# Changing an antibody Fv at its interface with Cas2

The target is the CRISPR-associated endoribonuclease Cas2 from Streptomyces.

Target sequence: MMDLLLTYDVDTTSPEGAKRLRRVAKLCEGYGLRVQKSVFEIVADDAELLRLLARIDSTIDTERDSIRIYRLPHNGLADVQTLGIARVQSHRDDLVL

Starting heavy (HC) and light (LC) variable domains, each numbered sequentially: VH: EVQLVESGGGLVQPGGSLRLSCAASGFSISDFFIHWVRQAPGKGLEWVAYINLDGSGTSYADSVKGRFTISADTSKNTAYLQMNSLRAEDTAVYYCARDLEGYFFSFAYWGQGTLVTVSS VL: DIQMTQSPSSLSASVGDRVTITCRASQSVGFFTAWYQQKPGKAPKLLIYSATNLQSGVPSRFSGSRSGTDFTLTISSLQPEDFATYYCQQVDVDNLTATFGQGTKVEIK

In silico complex, binder last:
């Protein structure tokens, strides 16, 4: 099992981009905890990570969108300092509806 | 130093059984996927199976499903390939392999291989 | 049922030549292609992972690239130790299985 931090920046200047954003967020929710609007904390084995990356790759526009995955040290997600509101954010802020 | 050492290969008749071992050192098999990859004489590489003790379990190539079983003993830091109902086309050098950490199916570490010959 | 078509199946080259080996996936499953080198009687050695990433300890004359379902291994200046058989590999992400190309034997001219 690996501890991962996944961040994304999807180009939403079009309706197609807004749809891609919702789909990326929904995919990430299947694998981890949304801690900020575009930030997920993920615990996955190597096979789960491979599948997630393949699904994201098929969803994004590689010329418009950016995905970053930080591979943390063992148990790196257990050692997080927070300031302000530490609640898990809903992905509902990304939904148009 | 990461090392993998296969053993248990030999000559066996069709329909027979054989168990291969993959002894690991320099890492814990509980933390990584362990794979078996085989190569028939003069032929290319064929992935056979993996085991993951921390999560997703096992997977098998269609050519061996129902006949081969991959398992592990963490106390011995060793993986096993139980091969039953062996056929002539199972004749190969069998390698065990470990992934590069975080890059599934990127076989960074290999054993020396063990030869299995299935012949009358 | 994903197949890899690797070309050429063999080639003859001289030290210093630029060598290119191509692998085409029957259907694209992403950028998870790996490349391996194998010498007779030895286990394969990982050269490239994730289509373009050079494995630690592999000389920089080796490089990988991807264009759609076409994956290429390039050796910019062939060395005597590079005469070997090369295999590409892809992943069936849905079934979590791996498939290797049939291999390319690089021989001394």

None of these binders has been made or assayed, so every structure and binding effect is a prediction.

## The CDR loops along the target helix

The first design is HC S56F + LC F31G. HC Ser56 in CDR-H2 hydrogen-bonds to target Asp45 through both backbone and side chain, and LC Phe31 in CDR-L1 rests against target Asp57. The predicted verdict is that the pair strongly destabilizes binding. No reliable pose emerges, so neither change can be singled out. The starting Fv remains the reference, the best design so far.

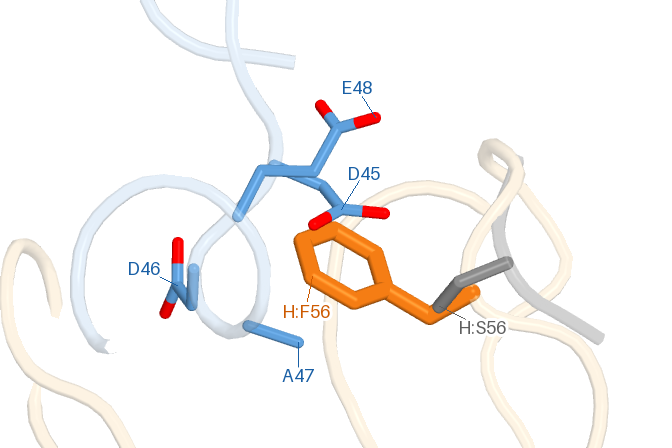
HC S56F, laid onto the earlier pose near target Asp45, Asp46, Ala47 and Glu48, with the old side chain gray, the new one orange and target residues blue. The close-ups each come from a single predicted structure, whose polar contacts are dashed; the text counts only contacts that most of the models share.

Next comes HC Y103D + LC F32M. HC Tyr103 in CDR-H3 leans on target Arg71, while LC Phe32 covers target Leu50, Leu53 and Ala54. Should these changes be adopted, the target is expected to be held far more weakly. The pose is again uncertain. Losing two aromatic contacts at once may be the cause, and the reference stands.

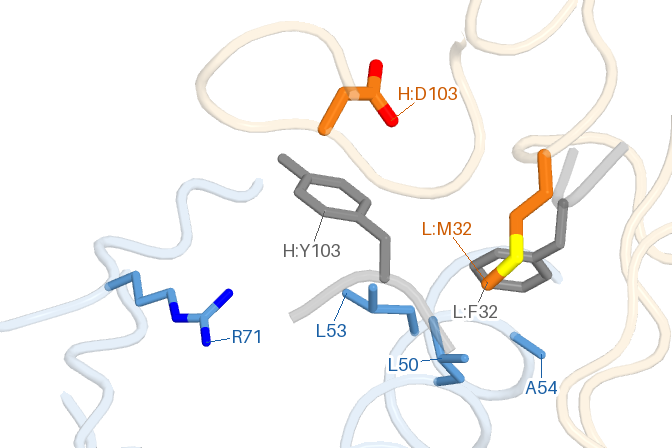
HC Y103D + LC F32M, with target Leu50, Leu53, Ala54 and Arg71.

LC L96V shortens a CDR-L3 side chain that touches target Ala47 and Arg51. According to the structural model, it increases binding, and it becomes the reference. The pose shifts: LC Val96 meets target Asp46 and Ala47, HC Tyr50 gains a hydrogen bond to target Asp46, and HC Asn52 moves its bond from target Asp45 to Asp46. The smaller side chain probably lets the Fv settle differently against the helix.

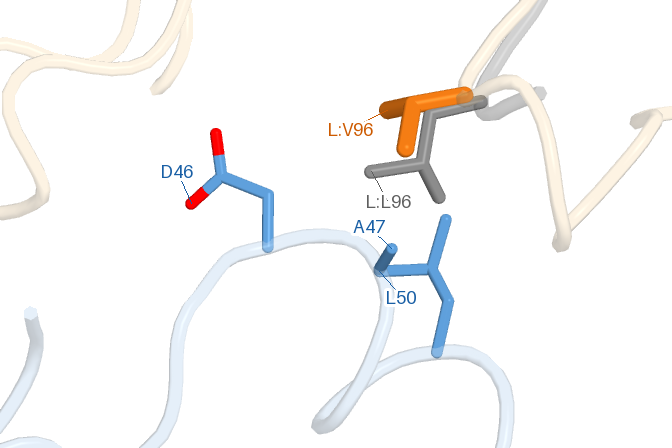
LC L96V, with the old binder laid onto the new pose beside target Asp46, Ala47 and Leu50.

LC F31M replaces a ring that now lies against target Leu53 and Asp57. For this variant, the predicted strength of binding persists, and the reference is kept. Methionine reaches the same two residues, suggesting that a flexible hydrophobic chain can stand in for the ring.

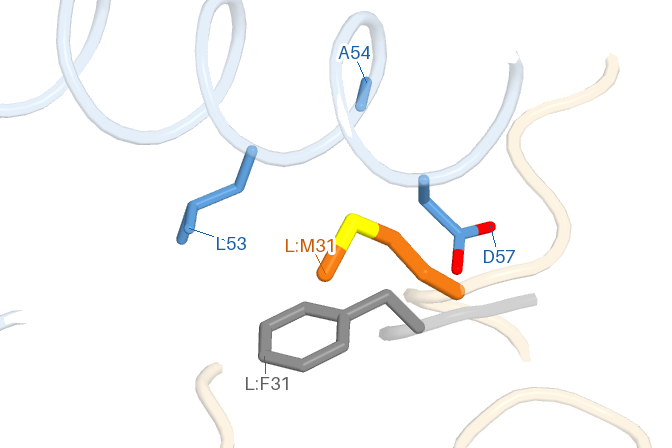
LC F31M, with target Leu53, Ala54 and Asp57.

## CDR-H2, CDR-H1 and CDR-L1

HC D54Y changes a CDR-H2 aspartate that touches target Met2. The computed verdict is stabilizing for binding, and the change is carried forward. HC Tyr54 lies against target Met2, Arg71 and Leu72 and hydrogen-bonds to the backbone of target Asp3 and Leu72. These contacts need not be the cause, since the change also removes a negative charge that may sit poorly near target Asp3 and Asp46.

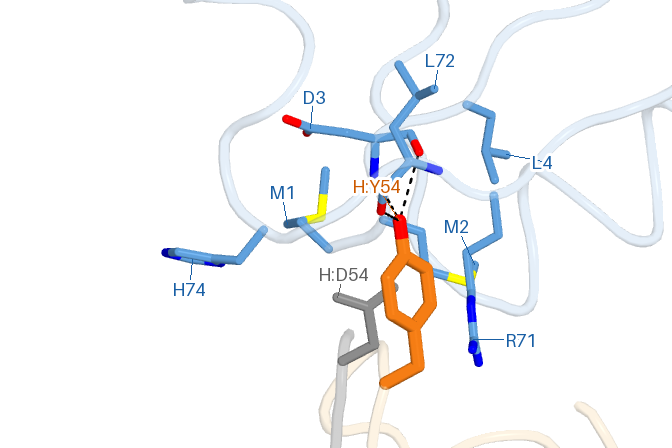
HC D54Y, with target Met1, Met2, Asp3, Leu4, Arg71, Leu72 and His74.

HC F33Y + LC F31S alters a CDR-H1 ring that grazes target Asp46 and the CDR-L1 ring over target Leu53 and Asp57. With both adopted, the target is predicted to be held more weakly, so they are dropped. HC Tyr33 hydrogen-bonds to target Asp46 and LC Ser31 to target Asp57, but target Leu53 loses contact with both LC position 31 and HC Phe104. The new polar bonds may not repay the lost hydrophobic packing.

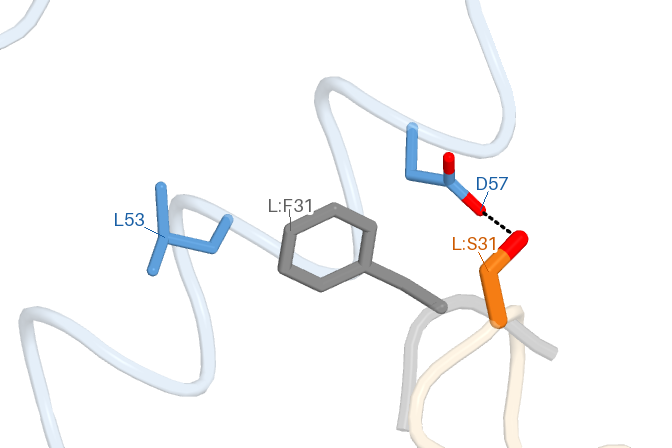
LC F31S, with target Leu53 and Asp57.

HC Y54G+G55S removes the tyrosine spanning target Met2, Arg71 and Leu72 and replaces a glycine whose backbone bonds to that of target Met1. In the model, binding is about unaffected, and the reference stays. HC Gly54 only brushes the target, while HC Ser55 keeps the backbone bond, contacts target Met1 and Met2, and hydrogen-bonds to target Asp46. Either serine compensates or the ring contributes little.

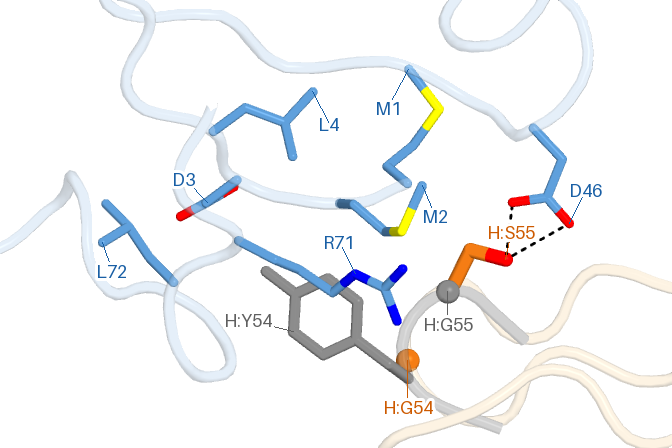
HC Y54G+G55S, with target Met1, Met2, Asp3, Leu4, Asp46, Arg71 and Leu72.

HC G55S alone changes that glycine beside target Met1 with HC Tyr54 still present. Predicted binding strength holds steady, and glycine is retained. Serine touches target Met2 and bonds to target Asp46 but gives up the backbone bond, apparently an even trade.

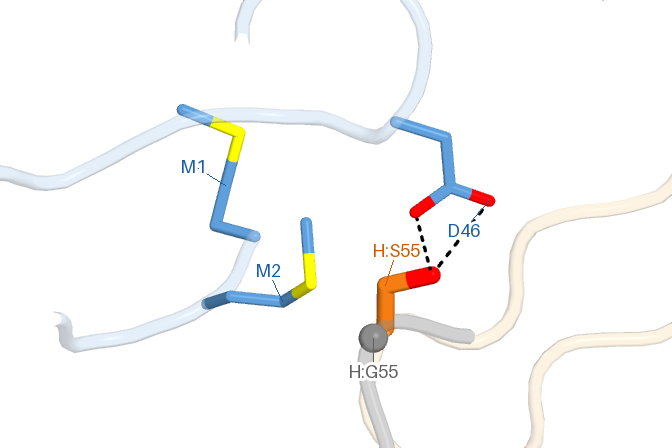
HC G55S, with target Met1, Met2 and Asp46.

## The target's leucine patch and its flanks

HC F104Y + LC F32Y adds a hydroxyl to two rings. HC Phe104 in CDR-H3 covers target Leu49, Leu50 and Leu53, and LC Phe32 shares the latter two. The pair is predicted to stabilize binding and becomes the reference. HC Tyr104 keeps all three leucines, while LC Tyr32 rests on target Leu50 and hydrogen-bonds to its backbone. Adding a bond while preserving aromatic packing is a plausible reason, although neither change is tried alone.

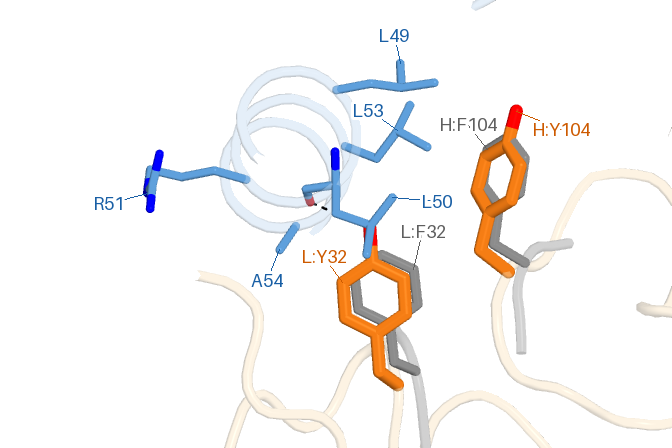
HC F104Y + LC F32Y, with target Leu49, Leu50, Arg51, Leu53 and Ala54.

HC Y54A + LC F31L trims two rings. HC Tyr54 now contacts target Met2, Leu4 and Arg71, and LC Phe31 spans target Leu53, Ala54 and Asp57. Should both be changed, the target is expected to be held about as tightly, so the reference stands. HC Ala54 hardly reaches the target, and LC Leu31 keeps target Leu53 and Asp57. With no serine at HC position 55 to compensate, the earlier gain from HC D54Y seems to come mostly from removing aspartate.

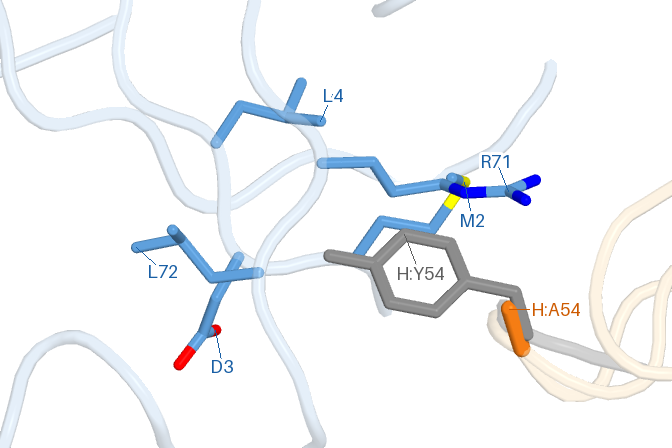
HC Y54A, with target Met2, Asp3, Leu4, Arg71 and Leu72.

HC N52S shortens a CDR-H2 asparagine that both hydrogen-bonds to and presses against target Asp46. According to the model, this decreases binding, and asparagine stays. Serine keeps a hydrogen bond, but neither it nor LC Val96 packs against that aspartate. A close fit here seems to matter alongside the bond.

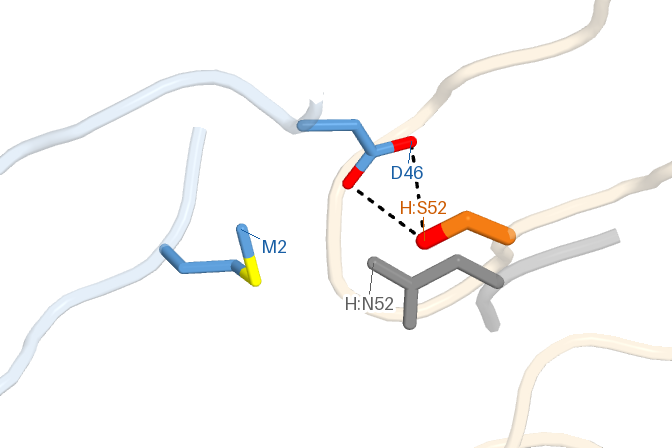
HC N52S, with target Met2 and Asp46.

LC F31L on its own replaces the ring across target Leu53, Ala54 and Asp57. Computed binding strength is maintained, leaving the reference in place. Leucine loses only target Ala54 and, like methionine, probably supplies enough hydrophobic bulk.

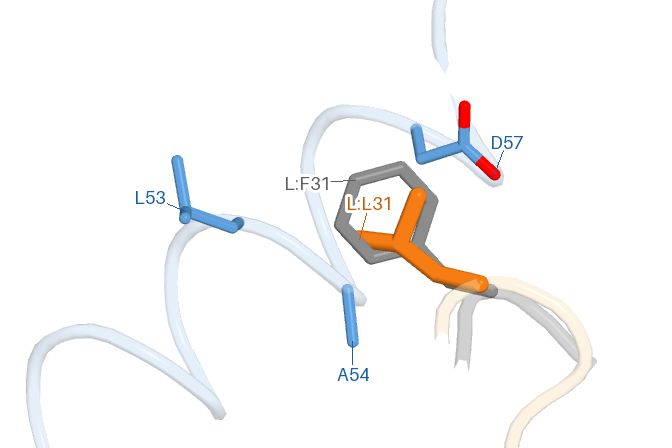
LC F31L, with target Leu53, Ala54 and Asp57.

## The base of CDR-H3 and the surrounding loops

HC F33W+A108G enlarges the ring against target Asp46 and removes a CDR-H3 methyl group with no lasting target contact. The predicted verdict is neutral, and neither change is kept. HC Trp33 also reaches target Leu50, which may add little because other rings already cover it.

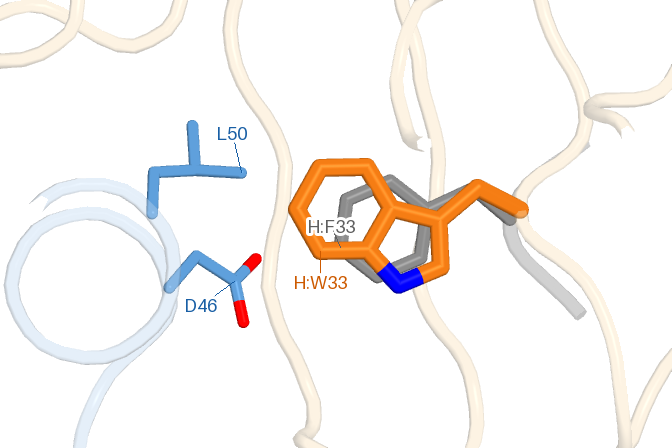
HC F33W, with target Asp46 and Leu50.

HC F107L changes another CDR-H3 residue that makes no consistent contact. With leucine there, the target is predicted to be held about equally tightly, and the reference is unchanged. Leucine does not engage the target either, which likely explains the tolerance.

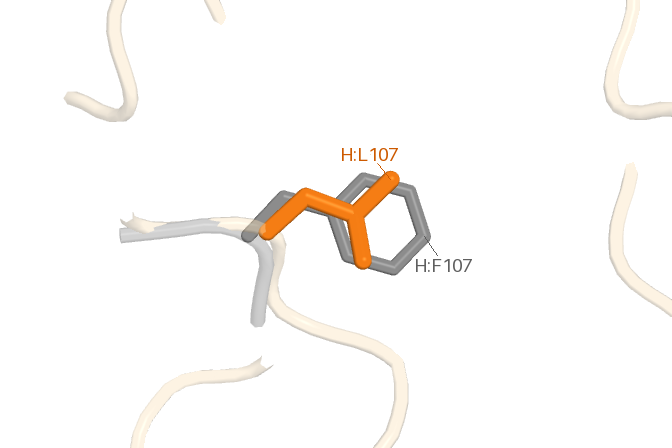
HC F107L, with no target residue near enough to draw.

LC D94E lengthens a CDR-L3 side chain that forms a salt bridge with target Arg51. The model leaves binding essentially unaffected, so aspartate stays. Glutamate forms the same bridge, suggesting that reach is not critical while the charge is preserved.

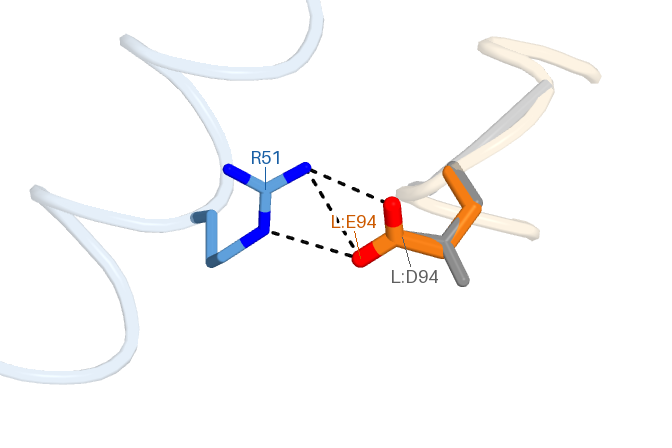
LC D94E, with target Arg51.

HC F105H + LC Y32N changes two residues lying on target Leu50, with LC Tyr32 also bonded to its backbone. For this variant, predicted binding strength shrinks sharply, and the pair is discarded. Neither new residue keeps a stable target contact. Smaller, more polar side chains probably suit the leucine patch poorly, though each change's share is unknown.

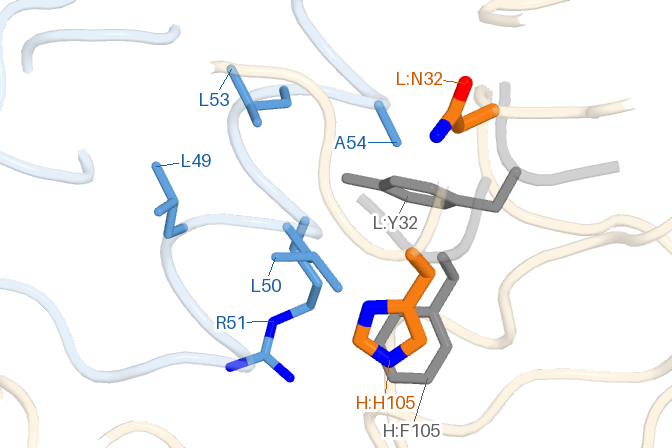
HC F105H + LC Y32N, with target Leu49, Leu50, Arg51, Leu53 and Ala54.

## CDR-H2 and the target's N-terminus

HC Y54A+G55S replaces the tyrosine on target Met2, Leu4 and Arg71 and the glycine bonded to target Met1. The computed effect on binding is neutral, and the reference holds. HC Ala54 touches target Met2 and Arg71, while HC Ser55 keeps the backbone bond and adds a hydrogen bond to target Asp46. Once more, HC position 54 appears to accept uncharged residues of very different sizes.

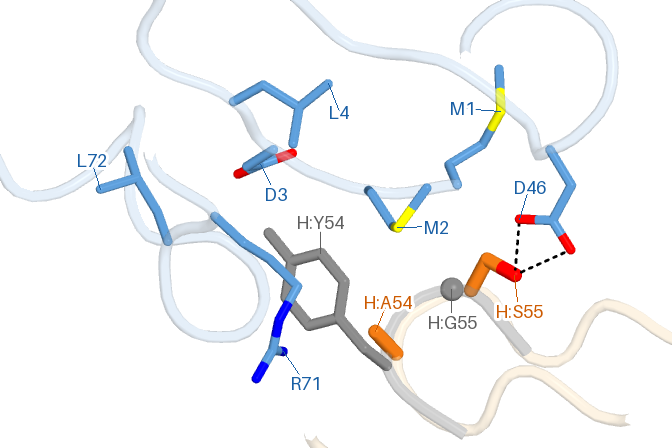
HC Y54A+G55S, with target Met1, Met2, Asp3, Leu4, Asp46, Arg71 and Leu72.

## The whole interface

The best design carries HC D54Y+F104Y and LC F32Y+L96V. It is predicted to bind far better than the starting Fv, with a confidently modelled interface.

Its sequence: VH: EVQLVESGGGLVQPGGSLRLSCAASGFSISDFFIHWVRQAPGKGLEWVAYINLYGSGTSYADSVKGRFTISADTSKNTAYLQMNSLRAEDTAVYYCARDLEGYYFSFAYWGQGTLVTVSS VL: DIQMTQSPSSLSASVGDRVTITCRASQSVGFYTAWYQQKPGKAPKLLIYSATNLQSGVPSRFSGSRSGTDFTLTISSLQPEDFATYYCQQVDVDNVTATFGQGTKVEIK

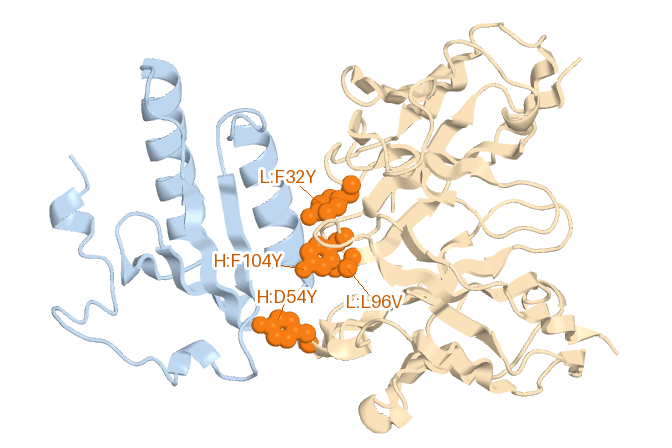
The final complex, with the target pale blue, the binder pale orange and side chains that differ from the start as orange spheres.

The predictions favor aromatic cover over target Leu49, Leu50 and Leu53, supplied by HC Tyr104, HC Phe105 and LC Tyr32. Beside them, LC position 31 suits a sizeable hydrophobic residue, whether phenylalanine, methionine or leucine. Around target Asp46, they favor the compact LC Val96 and close-fitting hydrogen-bond donors, HC Tyr50 and HC Asn52. Either acidic residue at LC position 94 pairs with target Arg51, and HC position 54 fares better uncharged, with its size apparently secondary.

The predictions argue against aspartate at HC position 54 and against shortening HC Asn52. On the evidence of paired changes only, they also discourage small or polar replacements for the hydrophobic residues facing the helix, and they advise caution with HC S56F, HC Y103D and LC F32M. Extra hydrogen bonds look most useful where the surrounding packing is preserved.